# A nanobody against a Haliotis caspase-2-like protein

The target is a caspase-2-like protein from Haliotis, possibly a single domain of it: MEAVHRDILRKNHSCLVQAIKHVEEVVDKLVQFEVLTIFMKAEIIEKPRTFFDRVRALLDTLPRRGPQAYTLFCKALEECGEIQAMTLLGLETEYPHGHDDLGGYLCMDSIPLRPRTQFKSGSIPFSLGLCR

The starting nanobody, numbered sequentially rather than by an antibody scheme: QVQLQESGGGLVQPGGSLRLSCAASGSTRYIFEMGWYRQVPGKERELVATIVNLGLTEFADSARGRFTISRGNAKNTVYLQMNNLKPEDTAVYYCWSENYRTGIGGTWGQGTQVTVSS

Predicted complex (target, then binder):
């Protein structure tokens, strides 16, 4: 992972832990993309006792997973509908939101992200955390 | 598809300056990183500088302190300001972009020649 990508993950670590809603689905995508092994999935999902510790384990593993790990993490977030995490990373989404410039350094001490509106093409039921 | 168009290359004396520009067009919505690589004949392309959509930058050691990278107001343009140029900076400079939807490898421009000689 490039130094600039490691810095992004480090500076946004606490906010990403709060933002990721479907950590096992994101990890499954990263296994599919060959960023993570099945053994790493077990350590990230099965060894930690809490949901938040699973997200921390994922974020702590990614910097060691090669030069494409950040790009494929961004892809996995989008495929899993992780809109809040994507917004923290300044990524465009298929769901049309009013994007404020968050600077990517906004964290727990910042005003929460504000969804602007929902459109019919981006209307995803609240219970959907599905990866596409 | 993303297309990258470079400009600003040329011949300059040692100690001189150049500003390279790169404009992205096409499917630019999902670009999260843009930057510059350079290649000397017979060698692999090497990183010069990158900038991410969040404004963070990275430089090769040879460029740090002499070069700056910035984005244009439209976010689809990247600039490389090269100061205090040296003969070893002579290379073909390639604009590069990464898109999280199109996968690994990113997109390359056609290159612009930078020549530093007296």
């Amino acid at each position: 992972m490039e130094a600039v990508h490691r810095d992004i993950l480090r500076k946004n670590h606490s906010c990403l832990v709060q933002a990721i809603k479907h950590v096992e689905e994101v990890v499954d995508k990263l296994v599919q993309f060959e960023v993570l092994t099945i053994f790493m999935k077990a350590e990230i999902i099965e060894k930690p006792r809490t949901f938040f510790d699973r997200v921390r384990a994922l974020l702590d593993t990614l910097p060691r997973r090669g030069p494409q790990a950040y790009t494929l993490f961004c892809k996995a977030l989008e495929e899993c509908g992780e809109i809040q995490a994507m917004t923290l990373l300044g990524l465009e989404t298929e769901y049309p939101h009013g994007h404020d410039d968050l600077g990517g350094y906004l964290c727990m001490d910042s005003i929460p992200l504000r969804p602007r509106t929902q459109f019919k093409s981006g209307s995803i039921p609240f219970s959907l955390g599905l990866c596409r | 598809q993303v297309q990258l168009q470079e400009s600003g290359g040329g011949l300059v004396q040692p100690g001189g300056s150049l500003r390279l520009s790169c404009a992205a067009s096409g499917s630019t919505r999902y670009i999260f990183e843009m930057g510059w690589y350079r290649q000397v004949p017979g060698k692999e392309r090497e990183l010069v500088a990158t900038i991410v959509n969040l404004g963070l930058t990275e430089f090769a050691d040879s460029a740090r302190g002499r070069f700056t990278i910035s984005r244009g107001n439209a976010k689809n343009t990247v600039y490389l300001q090269m100061n205090n140029l040296k003969p070893e900076d002579t290379a073909v400079y390639y604009c590069w972009s990464e898109n999280y939807r199109t996968g690994i490898g990113g997109t390359w421009g056609q290159g612009t020649q930078v020549t530093v000689s007296s």

All structures and outcomes here are computed predictions, and none comes from an experiment.

## The CDR1 and CDR2 loops

The first trial puts isoleucine in place of the binder's Tyr30, in CDR1, and the swap appears highly detrimental to predicted binding. Tyrosine rests against the target's Glu92, whereas the variant cannot be placed on the target with confidence. Isoleucine branches close to the backbone and may restrict the shape of the loop. The starting design remains the current lead.

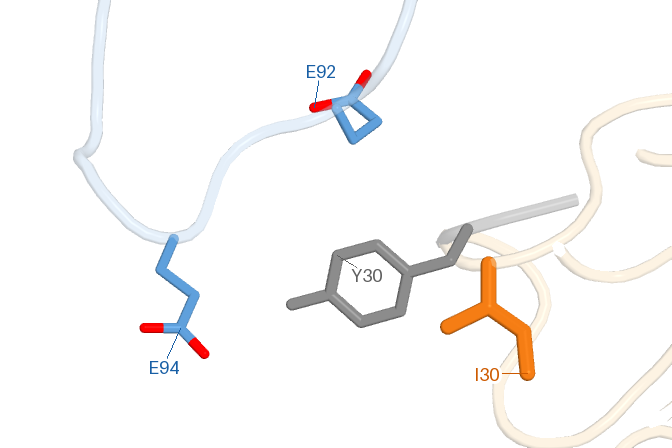
Isoleucine (orange) in place of Tyr30 (gray), overlaid on the earlier pose, with target Glu92 and Glu94 (blue). Here and below, any dashes link polar atoms that lie close in one sampled model; the text follows the consensus of the predictions, so the two can differ.

The second trial makes two CDR2 swaps, glycine in place of Leu56 and arginine in place of Glu58, and predicted affinity increases. Leucine lies against the target's Asp7 and Ile8, while glycine only grazes its Val4. At position 58, glutamate brushes target Ala3 and Val4, but arginine packs against Val4 and Glu2 and forms a salt bridge with the latter. The binder's Asn53 also gains a hydrogen bond to the backbone of target Leu89. Reversing a negative charge beside an acidic residue is a likely benefit, although neither swap is tested alone. Both are carried forward.

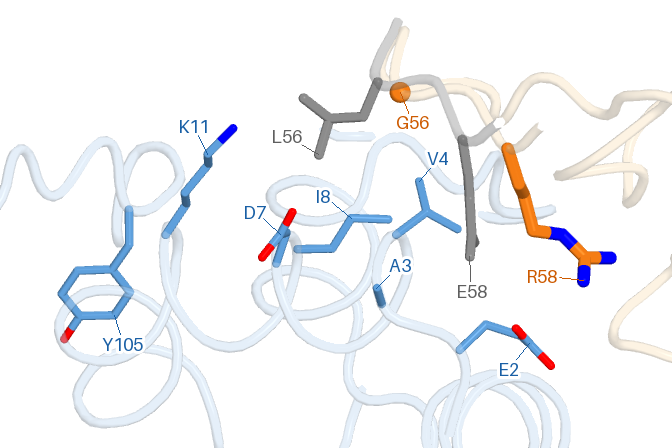
Glycine in place of Leu56 and arginine in place of Glu58, with target residues including Glu2, Val4, Asp7 and Ile8.

With isoleucine in place of the new Gly56, the modelled interaction is severely undermined. Glycine's light touch on target Val4 gives way to a complex with no reliable arrangement. Since the starting design accommodates leucine here, size alone is a poor explanation; isoleucine's branching, or crowding beside the new Arg58, may be responsible. Gly56 stays.

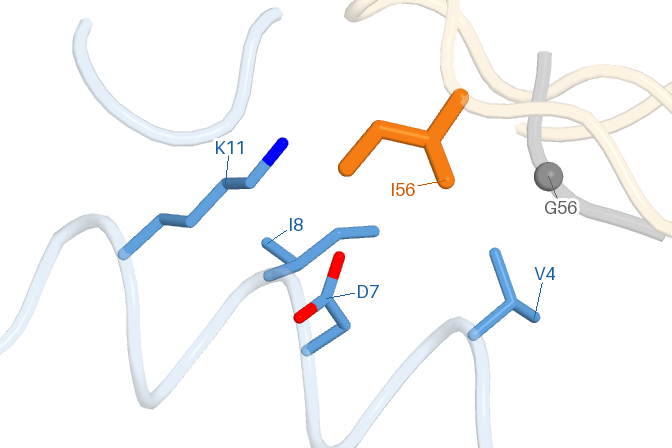
Isoleucine in place of Gly56, with target Val4, Asp7, Ile8 and Lys11.

## Around the target's Thr71

After a swap to phenylalanine in place of Glu98, in CDR3, the interface is predicted to be much less stable. Glutamate lies against the target's helical Thr71 and hydrogen-bonds to it, while the variant has no dependable pose. A bulky ring cannot replace that bond and may not fit the space, so Glu98 is kept.

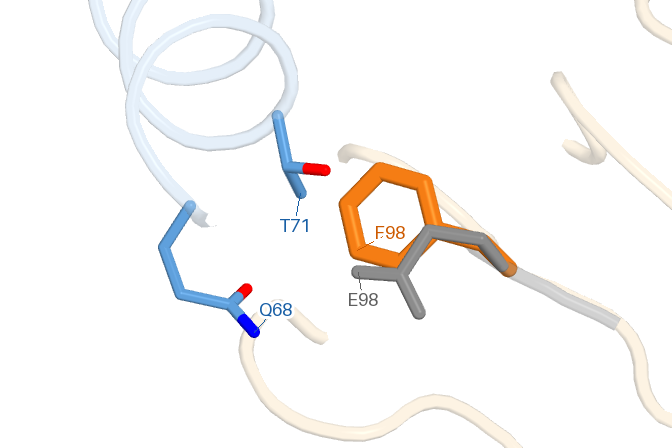
Phenylalanine in place of Glu98, overlaid on the earlier pose, with target Gln68 and Thr71.

A variant with glycine in place of Phe32, in CDR1, falls far short of the current lead in computed binding. The phenyl ring sits against target Tyr70 and Thr71, and without it the binder's placement becomes uncertain. Removing the side chain probably leaves a gap where nonpolar surface was buried. Phe32 stays.

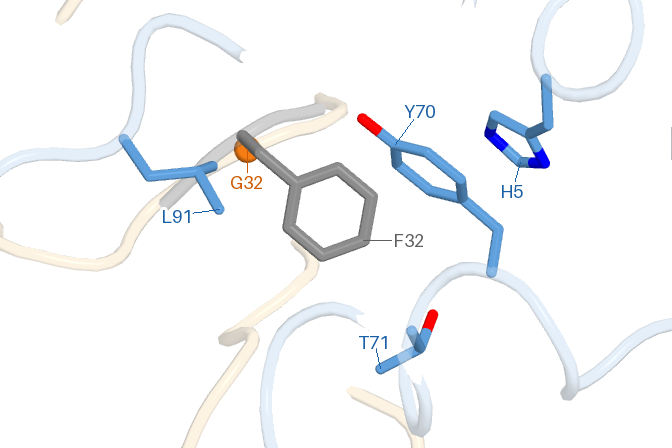
Glycine in place of Phe32, overlaid on the earlier pose, with target His5, Tyr70, Thr71 and Leu91.

Back in CDR3, threonine in place of Glu98 gives a variant expected to bind worse. Threonine makes no lasting contact with the target, so glutamate's packing and hydrogen bond to Thr71 both go. It is polar but probably too short. Together with the phenylalanine result, this suggests that the position needs both reach and a polar tip, and glutamate is retained.

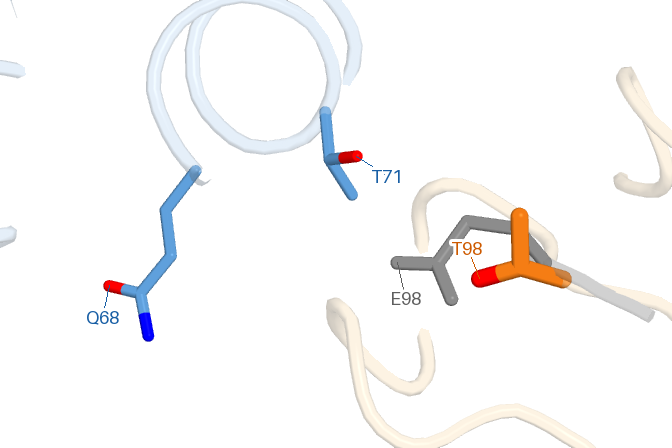
Threonine in place of Glu98, with target Gln68 and Thr71.

## Charged and peripheral positions across the loops

Aspartate in place of Tyr30 in CDR1, combined with isoleucine in place of Gly105 in CDR3, appears very harmful to predicted binding. In the current lead, Tyr30 only skims target Glu94 and Gly105 only skims target Gln68, yet the variant finds no convincing pose. Aspartate may be repelled by the acidic target loop, or isoleucine may distort CDR3. The trial cannot separate these effects, and both swaps are dropped.

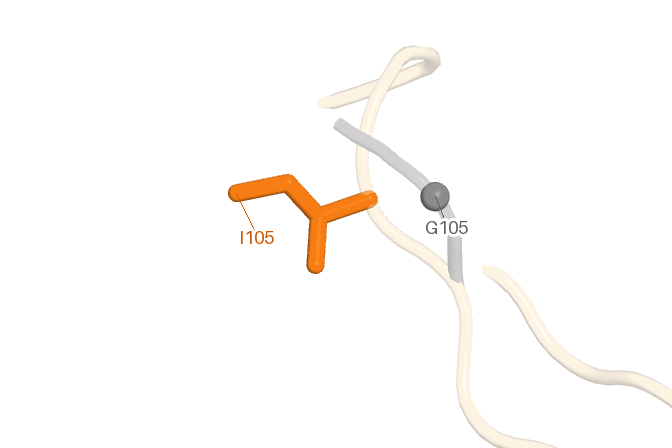
Isoleucine in place of Gly105, overlaid on the earlier pose, with no target residue near enough to draw.

With alanine in place of Gly56 and histidine in place of Arg58, both in CDR2, computed affinity decreases sharply. Alanine grazes target Val4 just as glycine does. Histidine still packs against Val4 but loses arginine's contact and salt bridge with target Glu2, while the binder's Asn53 gains packing against target Gly90. Histidine is shorter and mostly uncharged, making the lost bridge a reasonable suspect, though alanine may contribute. Neither swap is kept.

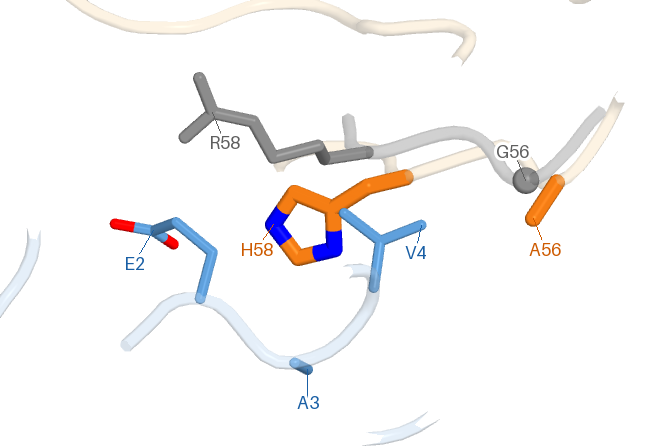
Alanine in place of Gly56 and histidine in place of Arg58, with target Glu2, Ala3 and Val4.

Owing to glutamine in place of Glu33 in CDR1 and lysine in place of Arg101 in CDR3, the predicted interaction is greatly weakened. Glu33 hydrogen-bonds to target His5, and Arg101 forms salt bridges with target Glu78 and Glu94; the variant's contacts cannot be assigned reliably. Both swaps look conservative, but one removes a charge and the other trades a broad guanidinium group for a compact amine. Either could matter, and the current lead stands.

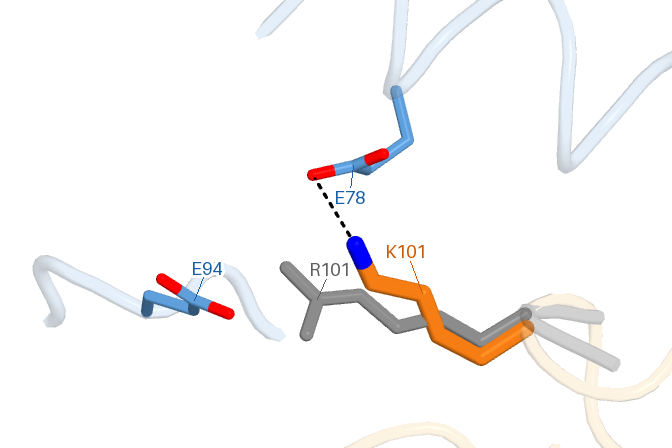
Lysine in place of Arg101, with target Glu78 and Glu94.

## The helix bearing the target's Val4 and Ile8

With proline in place of Val52, in CDR2, the modelled interface is far less stable. Valine rests on target Val4, while the proline variant has no well-defined position on the target. Proline constrains the backbone and lacks an amide hydrogen, so it may misalign the neighbouring binder residues Asn53 and Leu54. The swap is discarded.

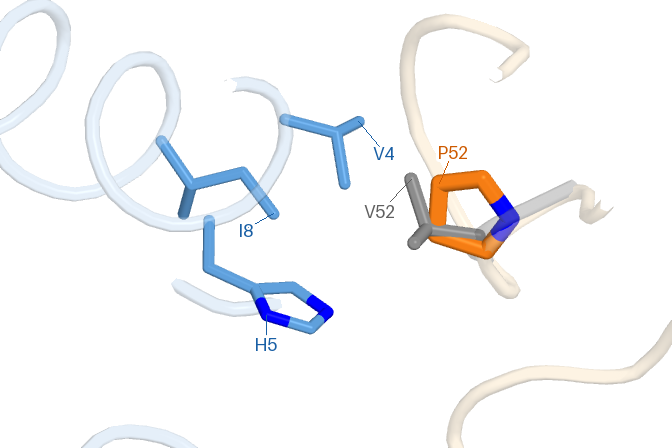
Proline in place of Val52, overlaid on the earlier pose, with target Val4, His5 and Ile8.

A variant with tyrosine in place of Arg58 in CDR2 and valine in place of Ile104 in CDR3 underperforms the current lead in predicted binding. Tyrosine loses the salt bridge to target Glu2 and scarcely reaches Val4. Valine, one carbon smaller than isoleucine, reduces the packing against target Gln68 to a glancing touch. Both sites lose contact, so the cost cannot be assigned to one, and neither swap is carried forward.

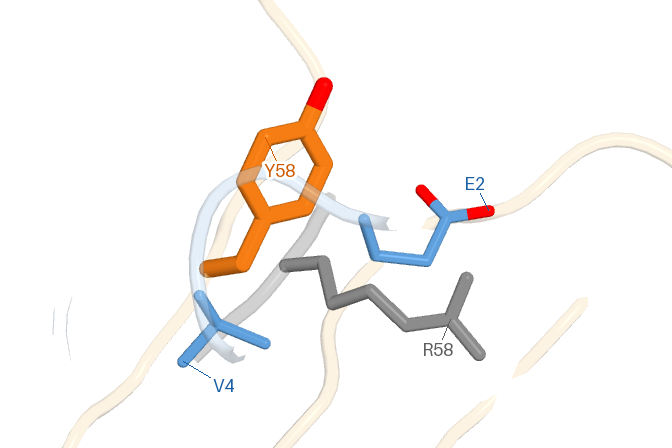
Tyrosine in place of Arg58, with target Glu2 and Val4.

Threonine in place of Val52 yields a variant expected to bind better. It packs against target Val4 as valine does, and over in CDR3 the binder's Ile104 gains contact with target Leu72. Unlike proline, threonine preserves valine's branched shape and backbone amide. Its hydroxyl makes no evident hydrogen bond to the target, so the local contacts do not explain the gain, which may reflect a small adjustment of the binder. This variant becomes the current lead.

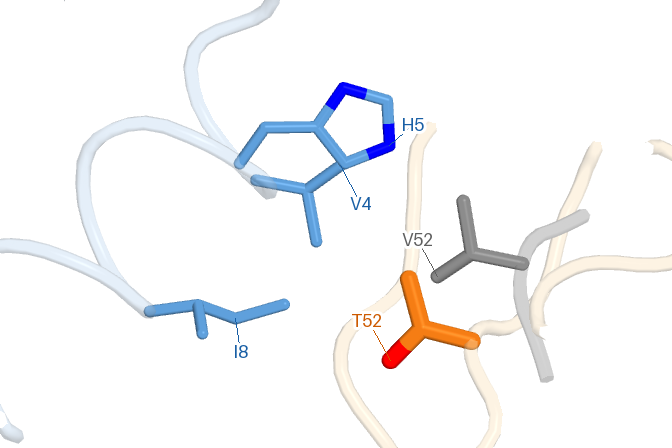
Threonine in place of Val52, with target Val4, His5 and Ile8.

Valine in place of Leu54, also in CDR2, appears detrimental to computed binding. Leucine spans target Ile8 and Leu89, two nonpolar residues from separate helices, whereas valine contacts only Ile8. The shorter side chain probably cannot cover the whole hydrophobic patch, and Leu54 stays.

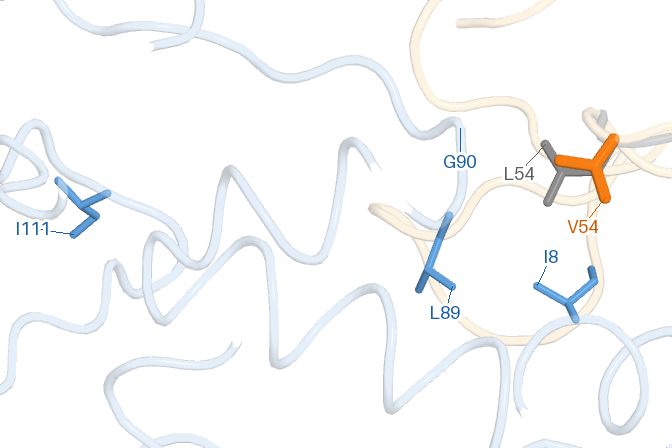
Valine in place of Leu54, with target Ile8, Leu89, Gly90 and Ile111.

## The CDR1 aromatics and the target's acidic patch

With tyrosine in place of Phe32, predicted affinity decreases. The ring still lies against target Tyr70 and Thr71, and it adds contact with His5 and a hydrogen bond to Thr71. These contacts do not account for the decline, though burying a hydroxyl may cost more in lost hydration than the new bond repays. Phenylalanine is retained.

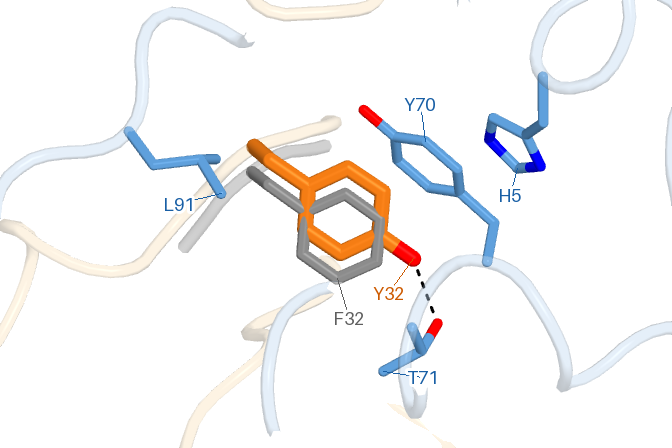
Tyrosine in place of Phe32, with target His5, Tyr70, Thr71 and Leu91.

With glycine in place of Tyr30, the modelled interaction is strongly reinforced. In the current lead Tyr30 has no persistent target contact, and glycine merely brushes target Glu92. The larger change is in CDR3, where the binder's Tyr100 leaves target Met86, gains packing against target Thr71 and Lys75, and hydrogen-bonds to Glu78. Glycine may allow CDR1 a backbone shape that seats the whole binder better, a freedom that neither isoleucine nor aspartate offers to the same degree. The swap is carried forward.

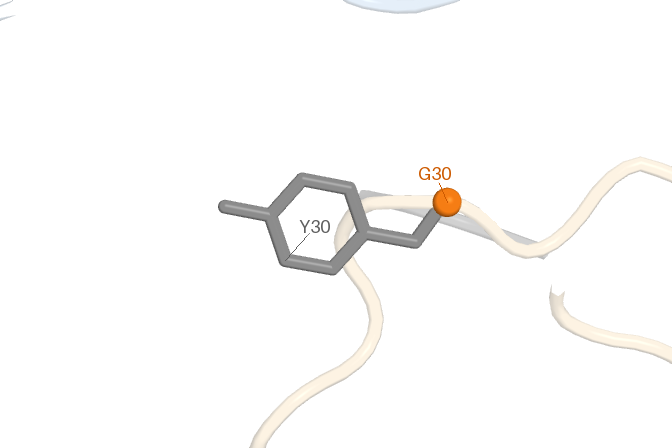
Glycine in place of Tyr30, with no target residue near enough to draw.

A variant with phenylalanine in place of Arg101, in CDR3, trails the current lead by a wide margin in predicted binding. Arginine packs against target Glu78 and pairs with its charge, while phenylalanine finds no stable partner. The binder shifts, and its framework Lys75 loses a salt bridge to target Glu92. Its Tyr100 also loses contact with target Thr71 and the hydrogen bond to Glu78. Arg101 thus seems to help orient the binder, and it stays.

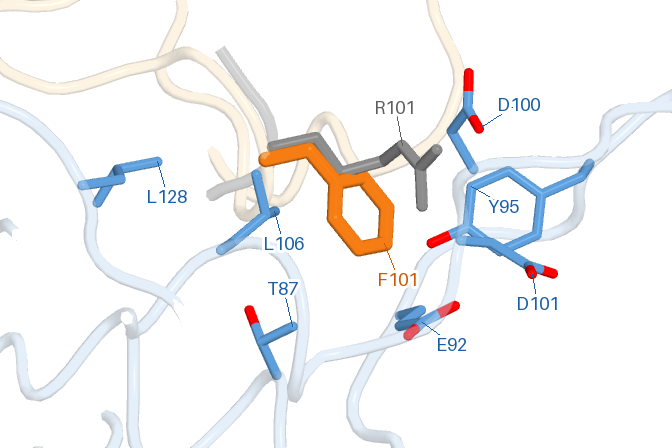
Phenylalanine in place of Arg101, with the earlier binder overlaid on the new pose and target residues including Thr87, Glu92 and Tyr95.

## The interface as a whole

The best design has glycine in place of Tyr30, threonine in place of Val52, glycine in place of Leu56 and arginine in place of Glu58. It is predicted to bind far better than the starting nanobody, with a confidently modelled interface.

Its sequence is: QVQLQESGGGLVQPGGSLRLSCAASGSTRGIFEMGWYRQVPGKERELVATITNLGGTRFADSARGRFTISRGNAKNTVYLQMNNLKPEDTAVYYCWSENYRTGIGGTWGQGTQVTVSS

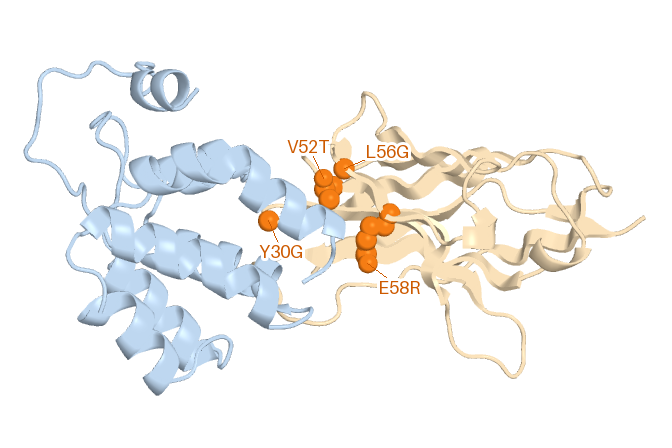
The final complex, with the target in pale blue, the binder in pale orange and the side chains that differ from the start as orange spheres.

The predictions favor a binder that meets this target's glutamates with long, positive side chains: Arg58 at Glu2, Arg101 at Glu78 and framework Lys75 at Glu92. They also favor nonpolar groups large enough to reach their partners, with Phe32 on target Tyr70 and Thr71, Leu54 across Ile8 and Leu89, and Ile104 against Gln68, Thr71 and Leu72. The binder's Glu98 reaches target Thr71, its Glu33 hydrogen-bonds to His5, and its Asn53 bonds to the backbone of Leu89 and Gly90. Tyr100 lies along the target helix running from Thr71 to Glu78. Of these binder residues, Asn53, Lys75 and Tyr100 are never swapped, and Glu33, Arg58 and Ile104 change only in paired swaps, so their individual roles are less certain.

Beside these contacts, the predictions favor small residues: glycine at 30, threonine at 52 and, alongside Arg58, glycine at 56. They disfavor isoleucine at 30 or 56, proline at 52, shorter side chains at 54 or 98, and phenylalanine at 98 or 101. At 32 they prefer a plain phenyl ring, neither removed nor given a hydroxyl.